Engineer: The target is a BON domain-containing protein from an unclassified Rubrivirga, or possibly one domain of it: MSVSAQVLGYGLPHAIRALVERHQVARAKTTSDLSLARRLRDSVRASDLAVKGLTVYVHDGAVSLYGTVPGTTDRERVLSIVTTIPGVRRIVDHLRLADA

The starting binder is an antibody Fv with heavy (HC) and light (LC) chains: VH: EVKLVESGGGLVKPGGSLKLSCAASGFTVKKEYMSWVRQTADKRLEWVASILNEVNIQYSGSVKGRFTISRDIARNILYLQMSSLRSEDTAMYYCARGYNGSPAYDHWGQGTLVTVSS VL: DVVVTQTPLSLPVSLGDQASISCRSSEVDDPSEGFYLLEWYLQKPGQSPKLLIYKASERFPGVPDRFSGSGSGTDFTLKISRVEAEDLGVYYCFDTFSSDPKFGGGTKLEIK

Predicted starting complex, target first:
């Protein structure tokens, strides 16, 4: 009997490895994570900051932020609001500067 | 210019207590992600504690319940209150500032040495 | 409990060589949501660590472009395209995805 089904993964292209990684990463969103993401979005929107395309992801209090801001002062203001929200452990800053 | 200066290290017996200070200048600790990181004699680095603000504080499992991170905003000082010290707490203790609210430490102090020995 | 394994422990080189340092974490980052949460530091003798790379692949301002970081998931690599004398010291990776983040054990880059 030749190679078992378990060894097929290492002989296959990156697509199978990427699928395994996606399953591992997509495994757990808690109610806390979903609630925190909503509160973060609501807080940034309520502050009337110039942020386009705001996207917020949360994992165990780590907050990944995407969006476009006009300048470094606007970035600092967004980060300042986010860090004041209870449950935020740390930021992963993916904000981009317009015209940067 | 951003500067961090740790102090308060010294020799202490197991079970003892010590309070470390980190005097910051060139920025306001209130607005920054601040951490303590320690380095043992074998050169291993270990994250100890972080503070974003008084409602967002994190501790490593190795120190939780024994150490307290805090800050004096008026004096711009970060603290680490250490209690129930053990020999494995012997290390150089660094104060560090995180880049953009993260544990990507772009500024470190020179460190202060804590020795826990019977 | 997160385990971060850094290899090799010691990396002897000649000046001008390419160097490659590996960092493996027992916990998987989420690249689809931007959680590439690994930093690289260099500590020269008698100095505090200095940040080289953050978010796995972003060079911190002022870091020479001969340094590059790559990887995702559990496996991360720091490469130095041409080692210079100022690059000698101990390199540390720092996996920060966990709420109890861990440093790698260090890699000493030294002359043969």
């Amino acid at each position: 009997m030749s190679v078992s089904a378990q060894v097929l993964g290492y002989g296959l292209p990156h697509a199978i490895r990427a699928l395994v990684e996606r399953h591992q990463v997509a495994r757990a969103k808690t109610t806390s994570d979903l609630s925190l993401a909503r509160r973060l979005r609501d807080s940034v929107r309520a502050s009337d900051l110039a942020v386009k395309g705001l996207t917020v992801y949360v994992h165990d209090g780590a907050v990944s932020l995407y969006g476009t801001v006009p300048g470094t002062t606007d970035r600092e203001r967004v980060l300042s609001i986010v860090t004041t929200i209870p449950g935020v452990r740390r930021i992963v800053d993916h904000l981009r500067l317009a015209d940067a | 210019e951003v500067k961090l200066v740790e102090s308060g290290g010294g020799l202490v017996k197991p079970g003892g207590s010590l309070k470390l200070s980190c005097a910051a200048s060139g920025f306001t600790v209130k607005k920054e992600y601040m951490s303590w990181v320690r380095q043992t004699a074998d050169k291993r680095l270990e994250w100890v504690a972080s503070i974003l603000n008084e409602v967002n504080i994190q501790y490593s499992g190795s120190v939780k319940g024994r150490f307290t991170i805090s800050r004096d905003i008026a004096r711009n000082i970060l603290y680490l209150q250490m209690s129930s010290l053990r020999s494995e707490d012997t290390a150089m203790y660094y104060c560090a500032r995180g880049y953009n609210g993260s544990p990507a430490y772009d500024h470190w102090g020179q460190g202060t040495l804590v020795t826990v020995s019977s | 409990d997160v385990v971060v394994t850094q290899t090799p422990l010691s990396l002897p080189v000649s000046l001008g060589d390419q160097a490659s340092i590996s960092c493996r974490s027992s916990e998987v980052d989420d690249p689809s949501e931007g959680f590439y949460l690994l930093e690289w530091y260099l500590q020269k003798p008698g100095q505090s660590p200095k940040l080289l790379i953050y978010k796995a692949s972003e060079r911190f301002p002022g870091v020479p472009d001969r340094f590059s970081g790559s990887g995702s998931g559990t496996d991360f690599t720091l490469k130095i395209s041409r080692v210079e004398a100022e690059d000698l010291g101990v390199y540390y990776c720092f996996d920060t995805f966990s709420s109890d983040p861990k440093f790698g054990g260090g890699t000493k880059l030294e002359i043969k």

Where is the site?

Analyst: It spans target strands, a helix carrying Thr83, and the loop leading to Arg89 and Arg90. Numbering is sequential along each chain, and binder residues carry HC or LC. All structures and outcomes here are predictions, so experiments might disagree.

Engineer: HC Asn100 hydrogen-bonds to target Asp93, and LC Phe35 covers a patch including Tyr57, His59 and Val92. Does HC Asn100 to Gly with LC Phe35 to Ile bind more strongly than the start?

Analyst: No, it is predicted to be far weaker. The Asp93 bond disappears, and isoleucine reaches only Val92 and His94. Either loss could contribute.

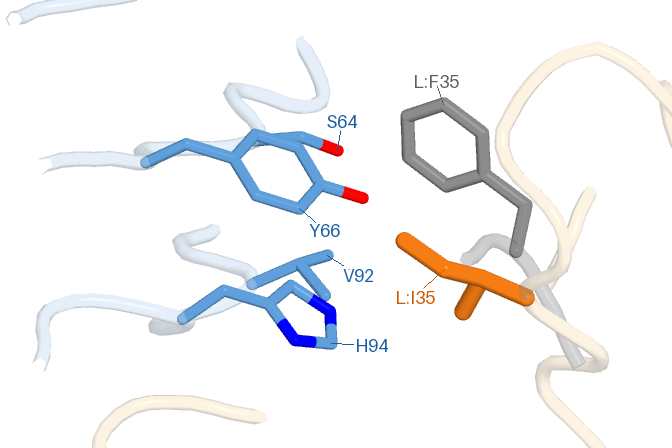
LC Phe35 to Ile is overlaid near target Ser64, Tyr66, Val92 and His94, with the old side chain gray, the new orange and the target blue. The close-ups each come from a single predicted structure, whose polar contacts are dashed; a bond that most other predictions lack is treated as absent in the text.

Engineer: HC Gly101 pairs backbones with target Ile91, while LC Phe97 touches His59 and bonds to Arg89. Is HC Gly101 to Tyr with LC Phe97 to Ser worth synthesizing?

Analyst: Likely so: predicted binding improves, making this the running best. Both backbone bonds survive. Tyrosine hydrogen-bonds to Glu76 and lies against Leu79, Thr83 and Ile91, plausibly filling space that glycine leaves empty.

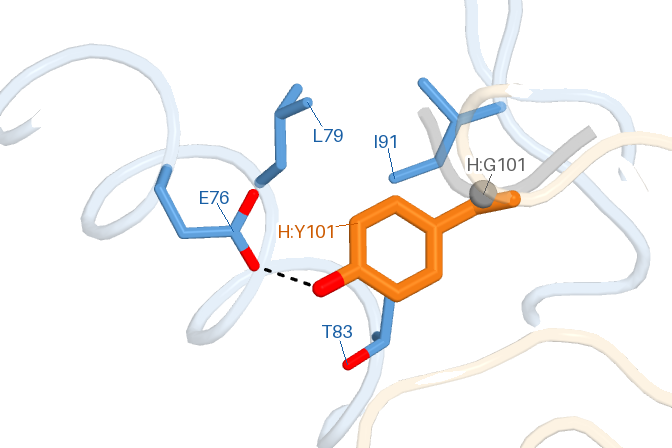
HC Gly101 to Tyr is shown with target Glu76, Leu79, Thr83 and Ile91.

Engineer: HC Tyr33 grazes target Arg89 and Arg90, and HC Asn56 bonds to the backbone of Thr83, Ile85, Gly87 and Val88. What does HC Tyr33 to Ile with HC Asn56 to Tyr do to affinity?

Analyst: It sharply reduces predicted affinity, and no reliable pose emerges. A bulky ring probably cannot reproduce the small amide's bonds.

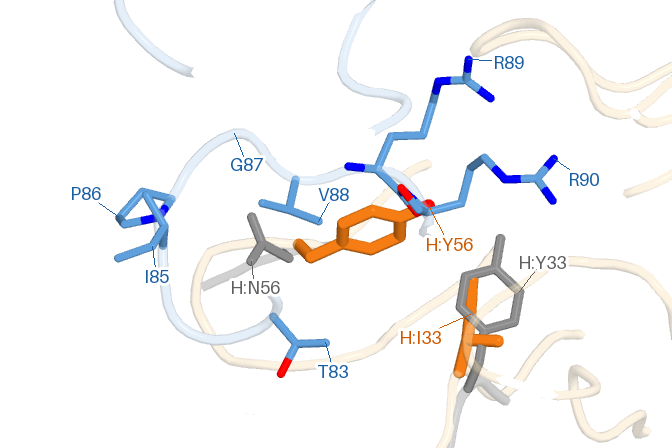
HC Asn56 to Tyr and HC Tyr33 to Ile are superimposed on the earlier pose near target Thr83 and Ile85 through Arg90.

Engineer: HC Leu52 contacts target Thr83 and Val88, LC Phe35 now meets His94, and LC Leu37 touches Arg90 and Val92. Do HC Leu52 to Phe, LC Phe35 to Tyr and LC Leu37 to Ile together beat the running best?

Analyst: No, modelled binding is weaker. Phenylalanine adds Arg89 and Arg90, and tyrosine moves to His59, but isoleucine loses steady contact, perhaps because it branches closer to the backbone.

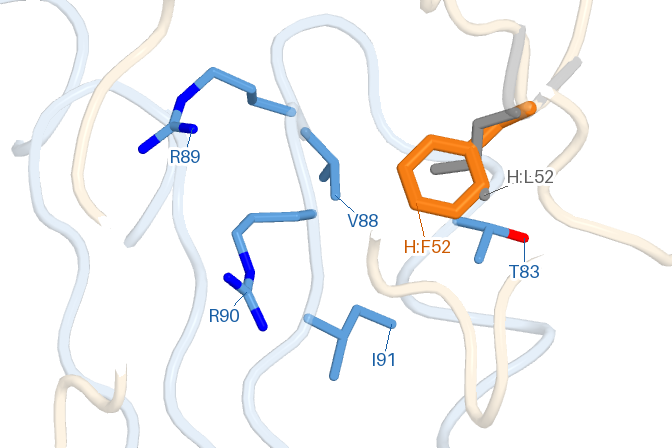
HC Leu52 to Phe is shown with target Thr83 and Val88 through Ile91.

Engineer: HC Asn56 to Ile with LC Leu37 to Pro alters the loop-binding amide and that same leucine. Is it worth making?

Analyst: No, it is expected to bind far worse. The pose changes, with isoleucine against target Ser43, Ile81 and Ile85 and proline lacking a stable partner. Isoleucine's side chain cannot hydrogen-bond, which may release the loop.

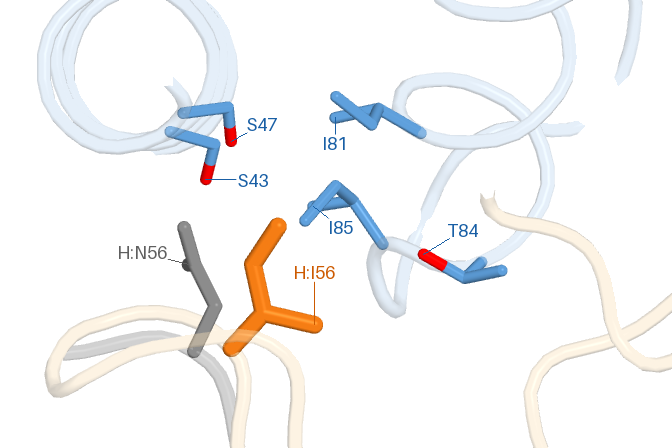
HC Asn56 to Ile is overlaid near target Ser43, Ile81 and Ile85.

Engineer: HC Ser102 only brushes target Arg90 and Ile91. How does HC Ser102 to Asn, with HC Asn56 to Arg at the loop, affect affinity?

Analyst: Computed affinity falls steeply, and the binder's placement is uncertain. Arginine donates hydrogen bonds but is probably too long here.

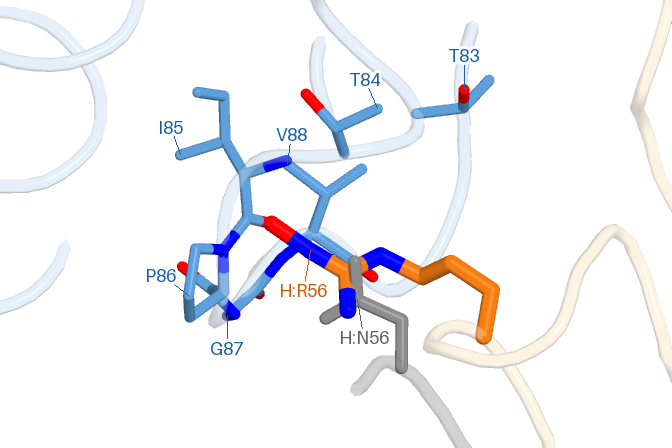
HC Asn56 to Arg is shown with target Thr83 through Val88.

Engineer: LC Asp30 rests on target His59. Is binding stronger with LC Asp30 to Ile, HC Asn56 to Gln at the loop, and LC Leu37 to His beside Arg90 and Val92?

Analyst: No, the prediction is much weaker, in another pose. Glutamine bonds to Ser43, Thr84 and Ile81, histidine meets Thr83, and isoleucine skims Arg89. Even one extra methylene may misplace the amide, though the other substitutions could contribute.

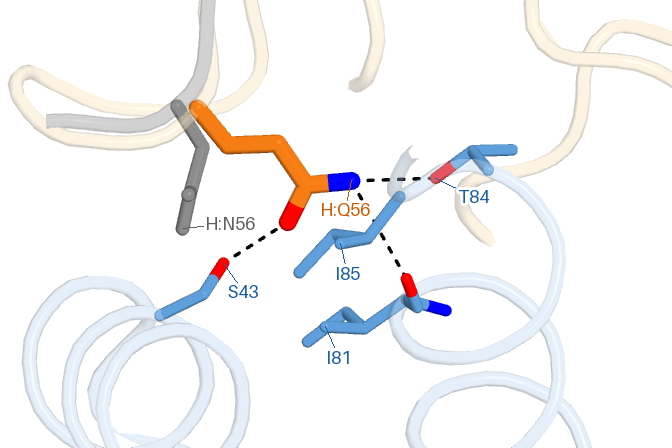
HC Asn56 to Gln is overlaid near target Ser43, Ile81, Thr84 and Ile85.

Engineer: HC Leu52 to Asn changes the contact with target Thr83 and Val88, and LC Phe35 to Leu the one with His94. Does this mutant merit synthesis?

Analyst: No, predicted binding is worse. Asparagine bonds to Thr83 but leaves Val88, while leucine touches His59. The polar bond may not repay the lost nonpolar packing.

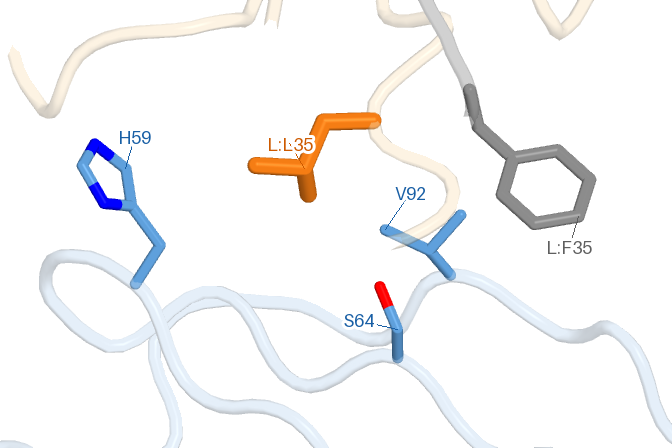
LC Phe35 to Leu is overlaid near target His59, Ser64 and Val92.

Engineer: LC Glu33 hardly reaches target Ser64 and Tyr66, and the LC Ser97 backbone bonds to Arg89. What does LC Glu33 to Gln with LC Ser97 to Trp do?

Analyst: It raises predicted affinity and becomes the running best. Tryptophan keeps the bond and settles against His59. Glutamine makes only glancing contacts, so ring packing is a plausible, though unisolated, cause.

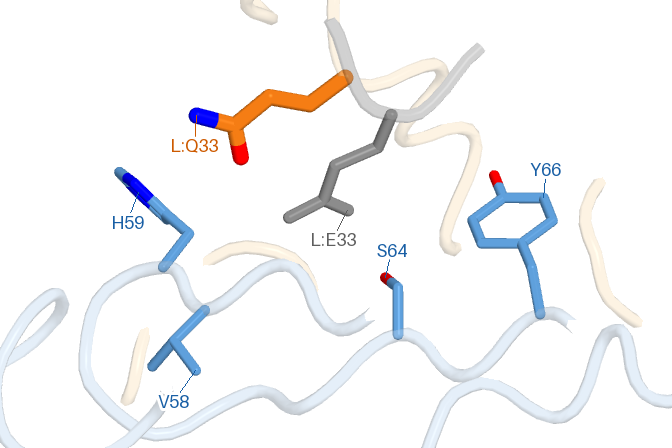
LC Glu33 to Gln is shown with target Val58, His59, Ser64 and Tyr66.

Engineer: HC Tyr33 grazes the target arginines, HC Tyr101 spans Glu76 and Ile91, and LC Ser99 touches Arg89. Is a mutant with HC Tyr33 to Lys, HC Tyr101 to His and LC Ser99 to Tyr stronger?

Analyst: No, it is modelled as far weaker. Lysine might repel the arginines, but there is no dependable pose to explain the result.

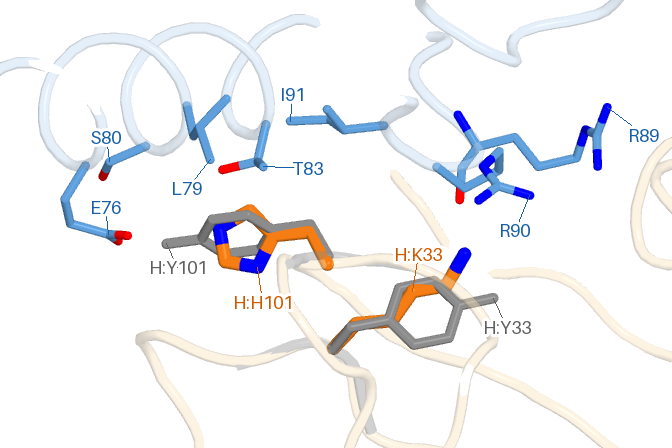
HC Tyr101 to His and HC Tyr33 to Lys are superimposed on the earlier pose near target Glu76, Thr83, Arg89 and Arg90.

Engineer: HC Pro103 leans on target Arg90, and the LC Ser98 backbone bonds to Arg89. Is HC Pro103 to Ile with LC Ser98 to Lys worth making?

Analyst: No, expected binding is far worse. Both contacts persist, and although HC Tyr101 loses packing against Glu76, the contacts do not explain so large a drop.

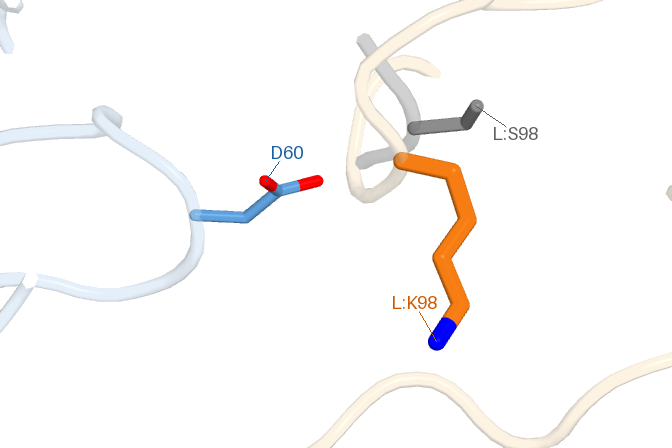
LC Ser98 to Lys is shown with target Asp60.

Engineer: HC Val55 touches target Pro86, HC Ser102 brushes Arg90, and LC Ser99 meets Arg89. What happens with HC Val55 to Thr, HC Ser102 to Arg and LC Ser99 to Asp?

Analyst: Predicted affinity drops greatly. The binder docks differently, with threonine at Asp42, arginine at Ser80, and aspartate at Pro86 and Gly87. A long cation beside Arg90 may disfavor the earlier arrangement.

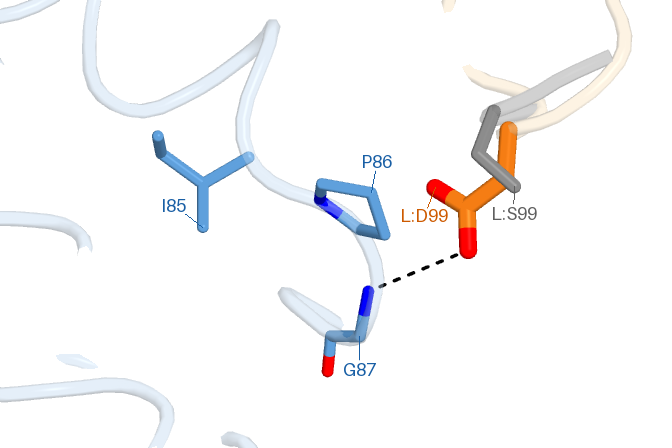
LC Ser99 to Asp is overlaid near target Ile85, Pro86 and Gly87.

Engineer: LC Gln33 skims target Tyr66, LC Gly34 has no steady partner, and LC Leu37 contacts Arg90 and Val92. Do LC Gln33 to Glu, LC Gly34 to Lys and LC Leu37 to Phe strengthen binding?

Analyst: Yes, in the predictions, and this becomes the running best. Phenylalanine adds Ala62, while the restored glutamate touches Tyr57 and bonds to Tyr66. Lysine stays unengaged, and LC Asp30 gains a bond to Tyr57. Fuller coverage of the strands probably helps.

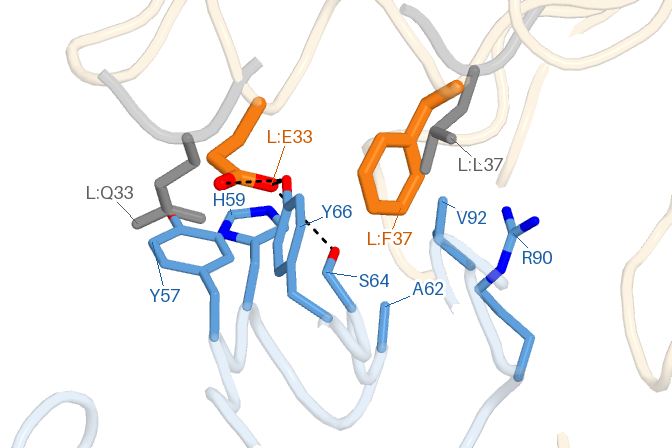
LC Gln33 to Glu and LC Leu37 to Phe are shown with target Tyr57, Ala62, Tyr66, Arg90 and Val92.

Engineer: HC Asn100 bonds to target Asp93, and LC Asp30 to Tyr57. Is HC Asn100 to Asp with LC Asp30 to Asn worth synthesizing?

Analyst: No, it is predicted to bind worse. The new aspartate forms a salt bridge with Arg75 but sits near Asp93, probably repelling it. The Tyr57 bond also goes.

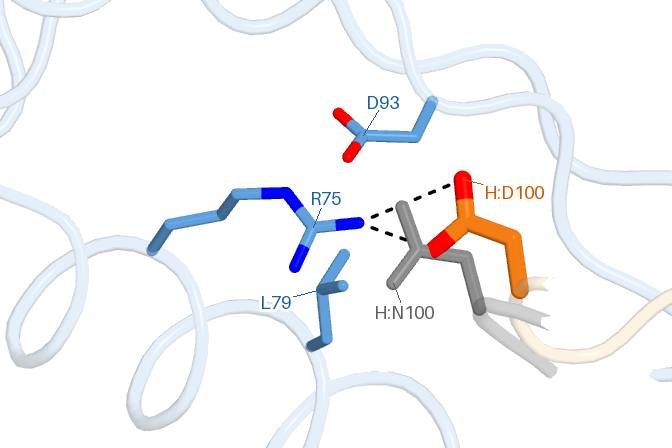
HC Asn100 to Asp is shown with target Arg75, Leu79 and Asp93.

Engineer: HC Tyr101 bonds to target Glu76, LC Asp30 to Tyr57, and LC Trp97 now to His59. What do HC Tyr101 to His, LC Asp30 to Trp and LC Trp97 to Thr do?

Analyst: They reduce computed affinity. The new tryptophan covers Tyr57 through His59, but all three bonds vanish. Histidine keeps Leu79, Thr83 and Ile91, yet seems too short for Glu76.

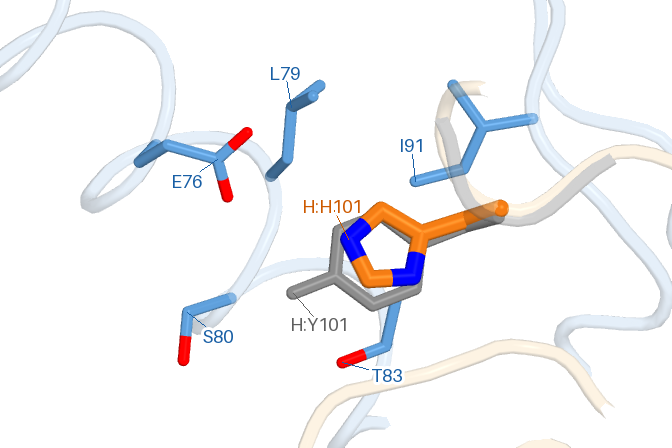
HC Tyr101 to His is shown with target Glu76, Leu79, Thr83 and Ile91.

Engineer: HC Ser102 brushes target Arg90 and Ile91, and HC Pro103 rests on Arg90. Is HC Ser102 to Thr with HC Pro103 to Ala stronger?

Analyst: No, modelled binding is far weaker. Alanine still meets Arg90, but HC Asn100 loses its Asp93 bond and HC Tyr101 its Glu76 bond. Proline's rigidity may hold this binder loop in shape.

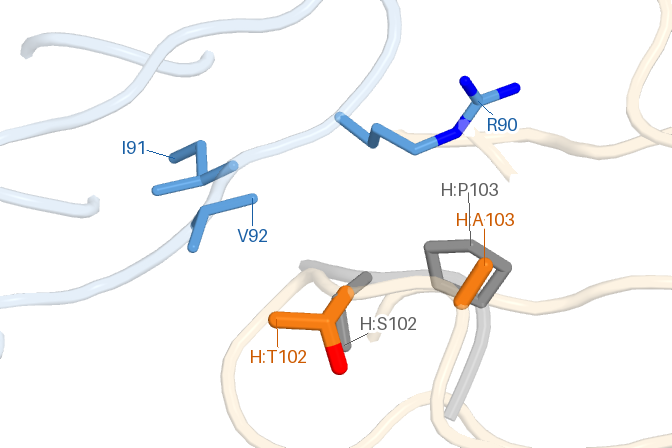
HC Pro103 to Ala and HC Ser102 to Thr are shown with target Arg90, Ile91 and Val92.

Engineer: Which design is best overall?

Analyst: It carries HC Gly101 to Tyr, LC Gly34 to Lys, LC Leu37 to Phe and LC Phe97 to Trp. Its interface is confidently modelled, and it is predicted to bind far better than the start: VH: EVKLVESGGGLVKPGGSLKLSCAASGFTVKKEYMSWVRQTADKRLEWVASILNEVNIQYSGSVKGRFTISRDIARNILYLQMSSLRSEDTAMYYCARGYNYSPAYDHWGQGTLVTVSS VL: DVVVTQTPLSLPVSLGDQASISCRSSEVDDPSEKFYFLEWYLQKPGQSPKLLIYKASERFPGVPDRFSGSGSGTDFTLKISRVEAEDLGVYYCFDTWSSDPKFGGGTKLEIK

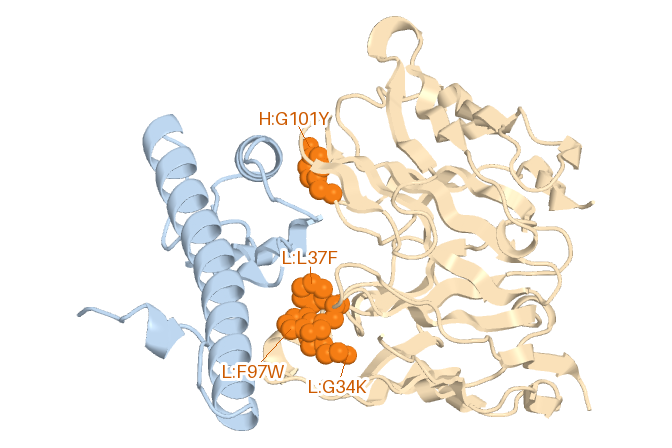
The final complex shows the target in pale blue, the binder in pale orange, and side chains differing from the start as orange spheres.

Engineer: What does this target want from a binder?

Analyst: Every mutant combines substitutions, so individual preferences are inferences. At the target's helix and loop, the predictions favor HC Asn56 for its short, backbone-binding amide, HC Leu52 for nonpolar packing, and HC Tyr101 for a ring whose hydroxyl reaches Glu76. Alongside, they favor neutral HC Asn100, small HC Ser102 and rigid HC Pro103.

On the strands, they favor aromatic LC Phe37 and LC Trp97, with LC Asp30 and LC Glu33 bonding to target tyrosines, LC Ser98 and LC Ser99 beside Arg89, and LC Phe35 retained. They argue against replacing HC Asn56 or HC Pro103, putting an acid beside target Asp93, or crowding Arg89 and Arg90 with positive charge.